Substitutions in a nanobody designed against a RelE/StbE family toxin

The target is a bacterial RelE/StbE family addiction module toxin.

Target sequence: MLQIHFSKQFKKDYKKILKNKKVLKRLQEVISILAQNKELDKNCYPHFLKGKYQKYQECHVLPDLLLIYRIDNNKLILYLIRISSHSEIFE

Starting nanobody, numbered sequentially along the chain: QVQLVESGGGLVQAGGSLRLSCAASGYTFNIYGMGWFRQAPGKEREGVAAMNLILDTTLYADSVKGRFTISRDKGKNTVYLQMDSLKPEDTATYYCAAALGLSDNFRFSHWGQGTQVTVSS

Co-folded model of the target and the binder:
């Protein structure tokens, strides 16, 4: 069971989605799987980012909504970095 | 499973203060909200205070604003209710509750057994 760390950017992103119950339900399901150090469903398309961000992973919470996270298996911490649309993250 | 244990209740004179504690144990990784409810004999249970454990934002019933403060231990699922300027109308059994959803409207699904607060005039 991983301890969850919520980054400042994740908290800002989370405030934007607080009113959307369907998004929050899906986000909660994804976080629960990751916190248990379990594999996400293939339809989340989990993968590592490239280059200088290679320790970070991303997955689809919804087709157009990405979660950026990092797992530190030594400290047993799940870092939640950001939740935002593809265009907002990669512009 | 989640277990909630309240403590800190008791008898106090009007104008006095009490501090309630609630410790969550068991499978607590998905607790995103905690709150306090109260129920006096013959009355409906009512919400008193709640906290979003991600944002540390708080909600209060109008009847307790300015007198009660919800807070928590950093990095733990323990919350407190500081109750100041207590009135006889605050006499009730106080329950801790936990919400497993990320929503701001807190759907509380897990409850403690309650702690009695009695405020004498």
């Amino acid at each position: 069971m991983l301890q969850i760390h919520f980054s400042k950017q994740f908290k800002k992103d989370y405030k934007k989605i607080l009113k959307n119950k369907k998004v929050l339900k899906r986000l909660q399901e994804v976080i629960s799987i990751l916190a248990q150090n379990k594999e996400l469903d293939k339809n989340c398309y989990p993968h590592f980012l490239k280059g200088k961000y290679q320790k970070y992973q991303e997955c689809h919470v919804l087709p157009d909504l990405l979660l950026i996270y990092r797992i530190d298996n030594n400290k047993l911490i799940l870092y939640l970095i950001r939740i935002s649309s593809h265009s907002e993250i990669f512009e | 499973q989640v277990q909630l244990v309240e403590s800190g209740g008791g008898l106090v004179q009007a104008g006095g203060s009490l501090r309630l504690s609630c410790a969550a144990s068991g499978y607590t990784f998905n607790i995103y909200g905690m709150g306090w409810f109260r129920q006096a004999p013959g009355k409906e249970r009512e919400g008193v205070a709640a906290m979003n454990l991600i944002l540390d934002t708080t909600l209060y019933a109008d009847s307790v604003k300015g007198r009660f403060t919800i807070s928590r231990d950093k990095g733990k699922n323990t919350v407190y209710l500081q109750m100041d300027s207590l009135k006889p109308e605050d006499t009730a059994t106080y329950y801790c509750a936990a919400a497993l959803g990320l929503s701001d409207n807190f759907r509380f699904s897990h409850w403690g057994q309650g702690t009695q607060v009695t405020v004498s005039s």

The structures and binding effects described here may be plausible, but all are computed and none is measured.

1. The first trial makes Y32T in CDR1 of the starting design, which serves as the parent until a variant improves on it. Binder Y32 rests against target Q28. The modelled interface deteriorates, and the variant has no reliable placement on the target. Threonine keeps a hydroxyl but is probably too short to cover the surface that the ring does.

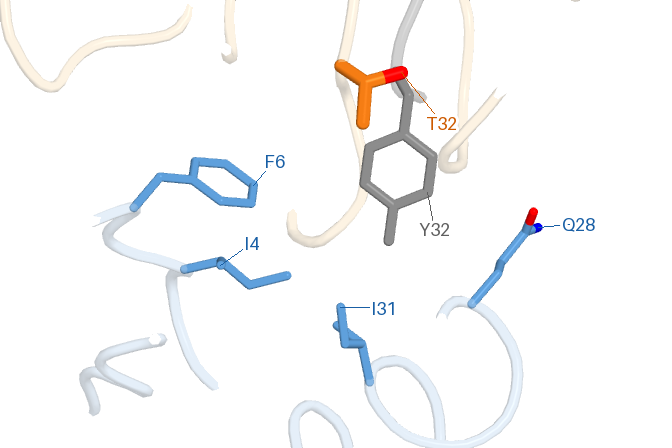
Y32T is shown with the old side chain in gray, the new one in orange, and target I4, F6, Q28 and I31 in blue. In every panel, a dashed line is a polar contact in that particular model; the text follows the consensus of the predictions, so the two can differ.

2. L102Y changes a CDR3 leucine that lies among target Y14, L24, L27 and Q28 and makes a backbone hydrogen bond to Q28. The substitution is predicted to be harmful. No dependable complex emerges, possibly because a long, rigid ring with a polar tip fits poorly between these helical residues.

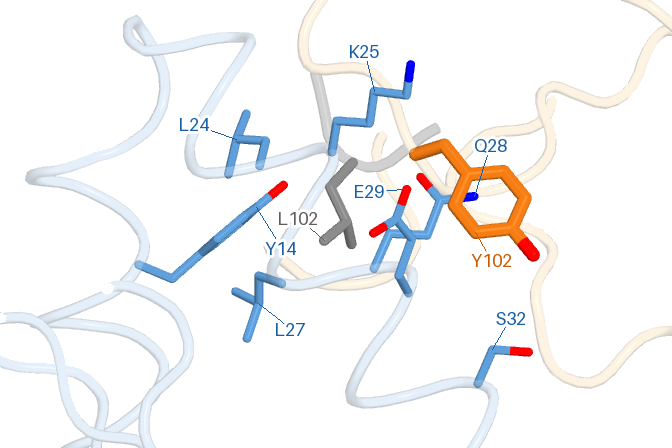
L102Y is overlaid on the parent's pose, with target residues including Y14, L24, L27 and Q28.

3. L102F replaces the same leucine, in contact with target Y14, L24, L27 and Q28, with a purely hydrophobic ring. The result is a predicted loss, with the binding arrangement left uncertain. Tyrosine's hydroxyl is therefore unlikely to be the whole problem, and the site seems to prefer leucine's branched shape to a flat aromatic group.

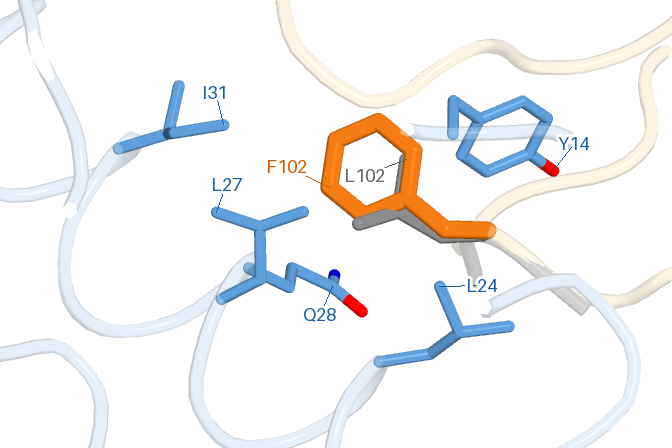
L102F is shown among target Y14, L24, L27, Q28 and I31.

4. N105H alters a CDR3 residue that has no consistent contact with the target. It is predicted to be harmless but no improvement, so the parent stays. Histidine also finds no lasting partner, which may explain the indifference. Elsewhere, binder R107 comes near target K21, pairing two positive charges without an evident net cost.

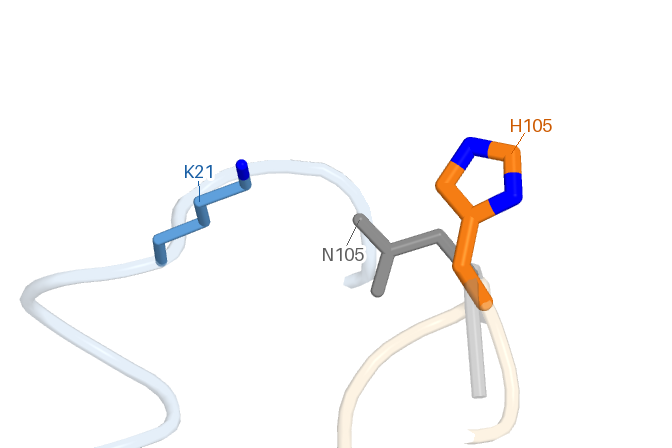
N105H is shown with target K21.

5. Y32W puts a larger ring in place of the tyrosine that leans on target Q28. The modelled interface deteriorates, and the new contacts cannot be read with confidence. Since both threonine and tryptophan fall short, the position may need something close to tyrosine's size and shape.

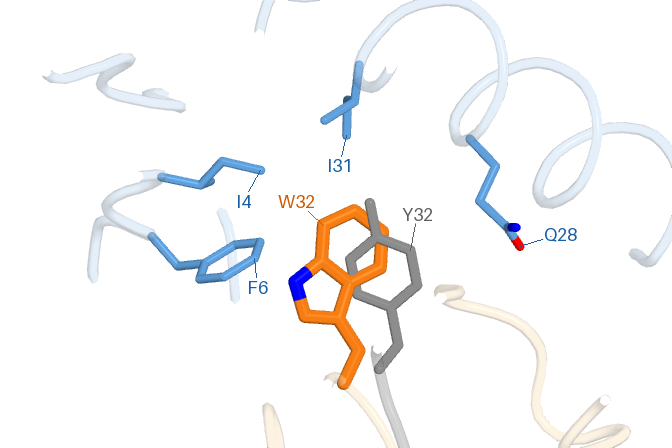
Y32W appears beside target I4, F6, Q28 and I31.

6. In CDR2, N52P replaces an asparagine that only grazes target Y14. This is predicted to be harmful, and the nanobody has no well-defined position on the target. So light a contact hardly explains the loss. Proline removes both a polar side chain and a backbone NH, either of which might support the loop.

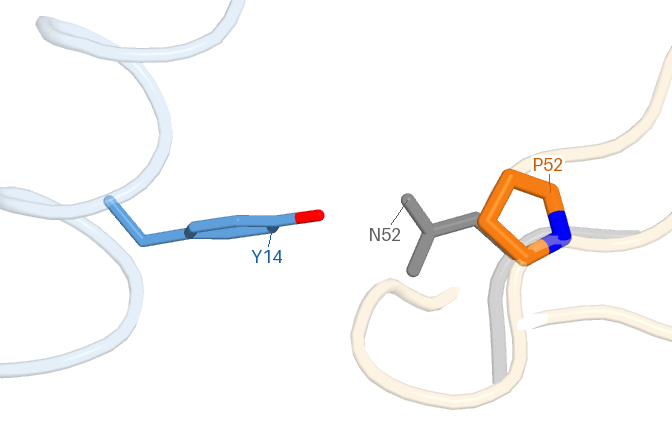
N52P is superimposed on the parent's pose near target Y14.

7. L55M exchanges a CDR2 leucine that nestles against target K11, Y14 and K15 for an unbranched side chain of similar bulk. A predicted loss follows, without a trustworthy bound structure. Leucine probably fits the tyrosine ring and the hydrocarbon stems of the lysines in a way that the more flexible methionine does not.

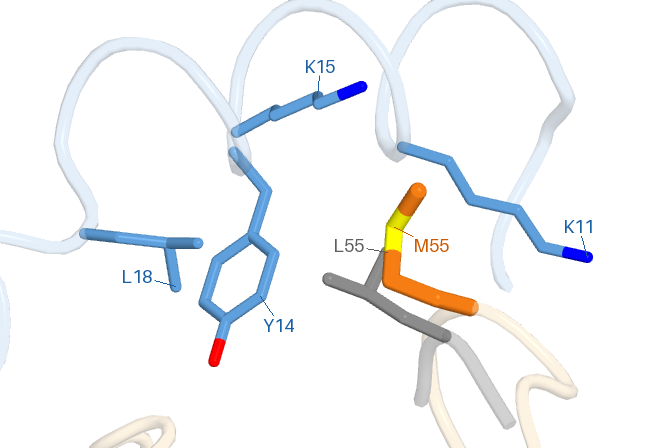
L55M is shown against target K11, Y14, K15 and L18.

8. G33A adds a methyl group at a CDR1 position that makes no regular contact with the target. The substitution is predicted to be harmful and leaves the docking in doubt. Contacts offer no explanation, though glycine may permit a backbone shape or tight internal packing that alanine disturbs.

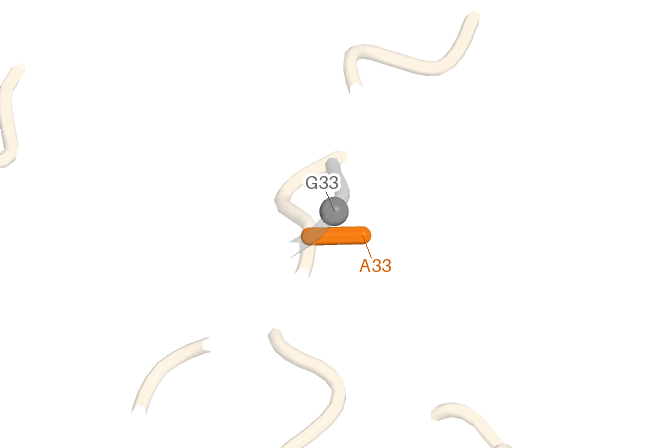
G33A is shown with no target residue close enough to draw.

9. L102S puts a small polar residue where leucine meets target Y14, L24, L27 and Q28. The modelled interface deteriorates, and no convincing binding mode remains. Serine could in principle keep the backbone hydrogen bond, but would leave the hydrophobic patch largely uncovered. Together with the aromatic trials, this suggests a need for both nonpolar bulk and a particular shape.

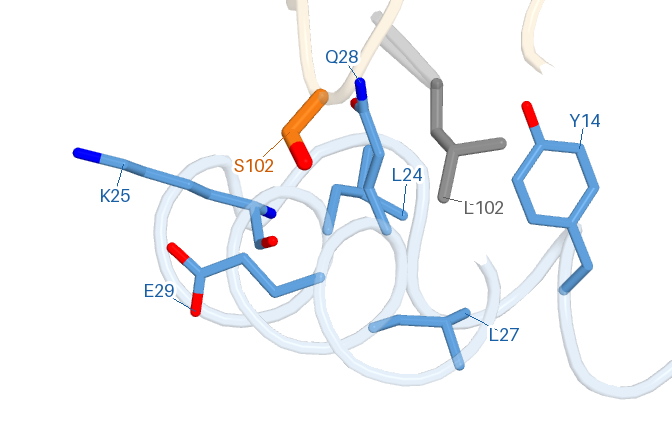
L102S is laid onto the parent's pose, with target residues including Y14, L24, L27 and Q28.

10. N52V swaps the asparagine at the edge of target Y14 for a branched hydrophobic residue. The outcome is a predicted loss, with no secure placement of the binder. Valine retains the backbone NH that proline lacks, so the shared problem may be the removal of asparagine's side chain, whose amide often stabilizes turns.

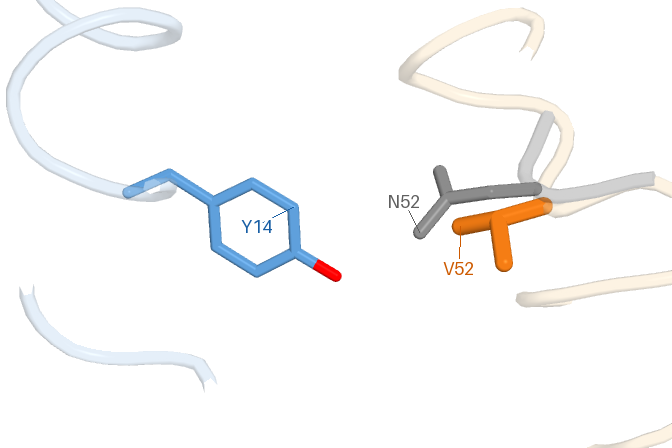
N52V is overlaid on the parent's pose beside target Y14.

11. L55Q introduces an amide where leucine lies against target K11, Y14 and K15. It is predicted to be harmful, and the complex is too uncertain to assign contacts. Although lysines surround this site, the results for glutamine and methionine both suggest that it favors a compact, branched, nonpolar side chain.

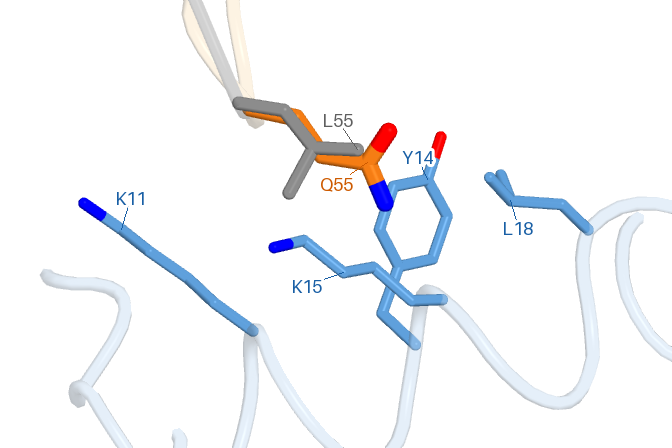
L55Q is placed on the parent's pose with target K11, Y14, K15 and L18.

12. N105F places a hydrophobic ring at the CDR3 position where asparagine has no stable target partner. The modelled interface is essentially unchanged, and the substitution is not kept. Like histidine, phenylalanine makes no persistent contact, so the side chain probably contributes little in this parent.

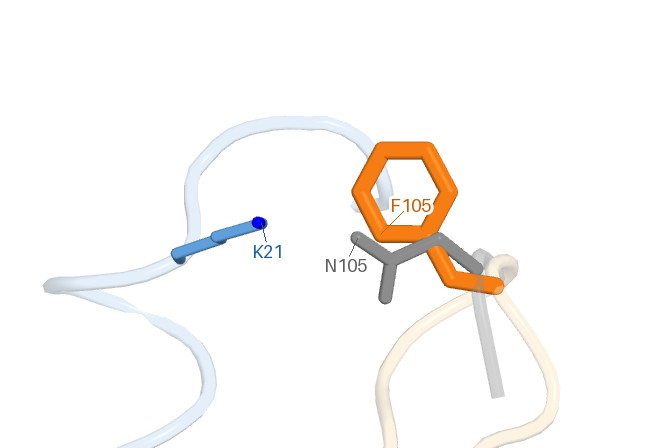
N105F is shown with target K21.

13. I54F enlarges a CDR2 residue that sits against the rings of target F6 and Y14. The modelled interface deteriorates, leaving no credible bound arrangement. Another aromatic group is chemically compatible with these neighbors, but there may be too little room for it.

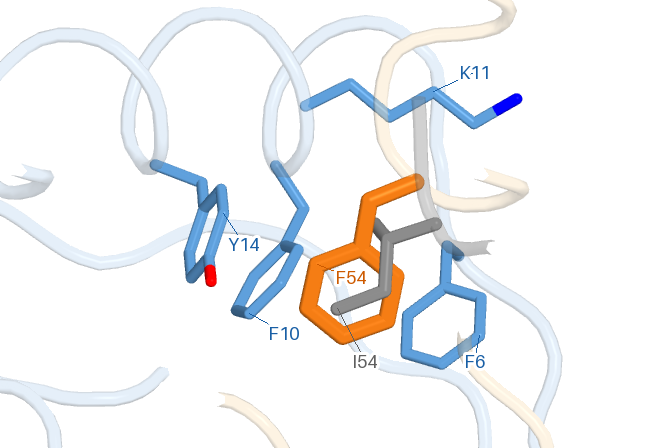
I54F is shown near target F6, F10, K11 and Y14.

14. I54V trims one carbon from the same isoleucine, which contacts target F6 and Y14. This is predicted to be helpful, and the variant becomes the parent. Valine keeps the contacts with both rings. Set beside the phenylalanine result, this suggests a tight hydrophobic site in which a smaller branched residue settles more comfortably.

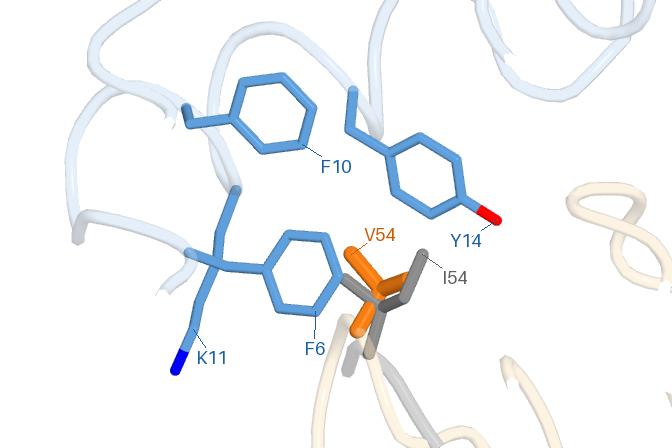
I54V is shown near target F6, F10, K11 and Y14.

15. L100V, made on the parent carrying V54, shortens a CDR3 residue whose backbone hydrogen-bonds to target Q28. The result is a predicted loss, and leucine stays. V100 holds no steady contact, and binder L102 loses a backbone hydrogen bond that it makes to target Y14 in the parent. A new backbone hydrogen bond from framework G75 to target Q3 and contact between binder D104 and target L18 do not compensate. Valine branches next to the backbone, which may shift the loop.

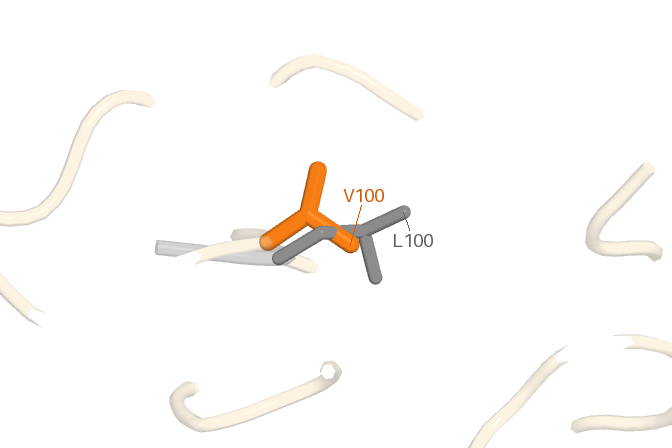
L100V is shown with no target residue within drawing distance.

16. S103A removes the hydroxyl from a CDR3 serine that lightly brushes target Y14 and L24. The modelled interface improves, and A103 joins V54 in the parent. Alanine now sits against target K21 and L24, while binder N105 gains a hydrogen bond to target Y14. A methyl group probably suits the leucine and the lysine stem better than a hydroxyl does, and the loop may settle closer as a result.

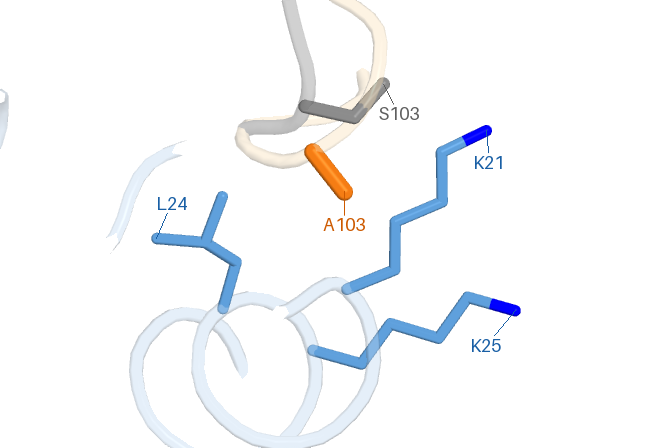
S103A appears beside target K21, L24 and K25.

17. L100I keeps the side chain's size but moves its branch point, at the position whose backbone bonds to target Q28. The predicted loss is large, and the parent is retained. The hydrogen bond survives, so the contacts do not account for the result. Isoleucine and valine both branch at the beta carbon, which suggests that this part of CDR3 tolerates such branching poorly.

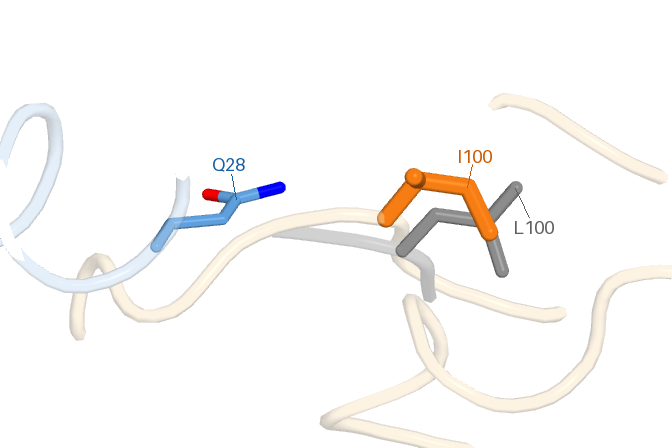
L100I is shown with target Q28.

18. G101Y adds a large aromatic side chain to a CDR3 glycine that only skims target Q28. It brings a predicted gain and is carried forward. Tyrosine also makes only marginal contact with Q28, leaving the gain unexplained by direct packing. One possibility is that replacing glycine restricts the loop between binder L100 and L102.

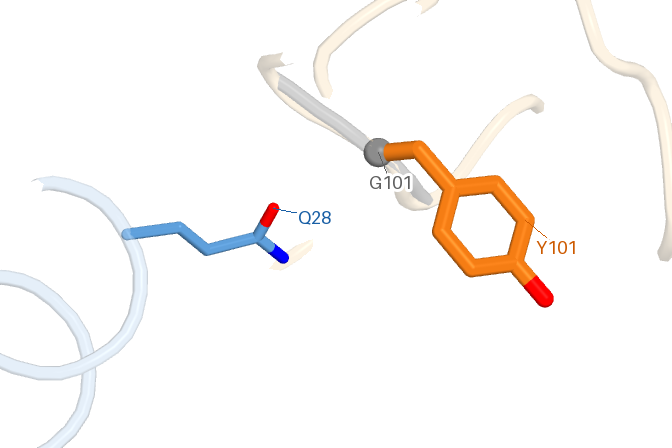
G101Y is shown with target Q28.

The best design is I54V+G101Y+S103A. Its modelled interface is far better than that of the starting nanobody and is predicted with confidence.

Final sequence: QVQLVESGGGLVQAGGSLRLSCAASGYTFNIYGMGWFRQAPGKEREGVAAMNLVLDTTLYADSVKGRFTISRDKGKNTVYLQMDSLKPEDTATYYCAAALYLADNFRFSHWGQGTQVTVSS

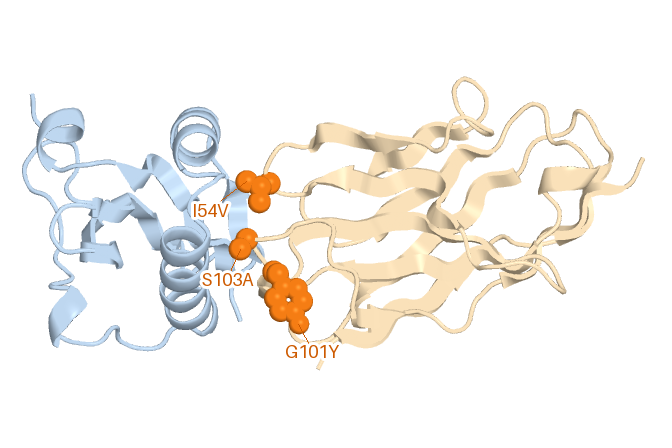
The final complex is shown with the target in pale blue, the binder in pale orange, and the side chains that differ from the start as orange spheres.

The predictions favor a binder that covers this largely helical face with closely fitted nonpolar side chains, supported by backbone hydrogen bonds. In CDR3, L102 contacts target Y14, L24, L27 and Q28, and its backbone bonds to Y14 and Q28. Leucine is preferred there over aromatic residues or serine. Binder L100 also bonds to Q28 through its backbone and is preferred over valine and especially isoleucine. Alanine is favored over serine at binder position 103, against target K21 and L24, and tyrosine over glycine at 101, for reasons that remain unclear.

In CDR2, the predictions favor a small branched residue, V54, against target F6 and Y14, and leucine at 55 against target K11, Y14 and K15. In CDR1 they favor tyrosine at 32, which meets target F6 and Q28 in the final model. Other contacts in that model are untested by substitution: binder Y27 lies on target M1, binder F29 reaches target M1, I4, S32, A35 and Q36, binder D56 forms a salt bridge with target K11, and the backbone of binder G75 bonds to target Q3.

The predictions argue against larger aromatic side chains at binder positions 32, 54 and 102, polar replacements such as T32, Q55 and S102, methionine at 55, and beta branching at 100. They also favor keeping G33 and N52, although these make little or no contact with the target. Binder position 105 accepts histidine or phenylalanine in the starting design, but that tolerance may not extend to the final one, where N105 is modelled to hydrogen-bond to target Y14.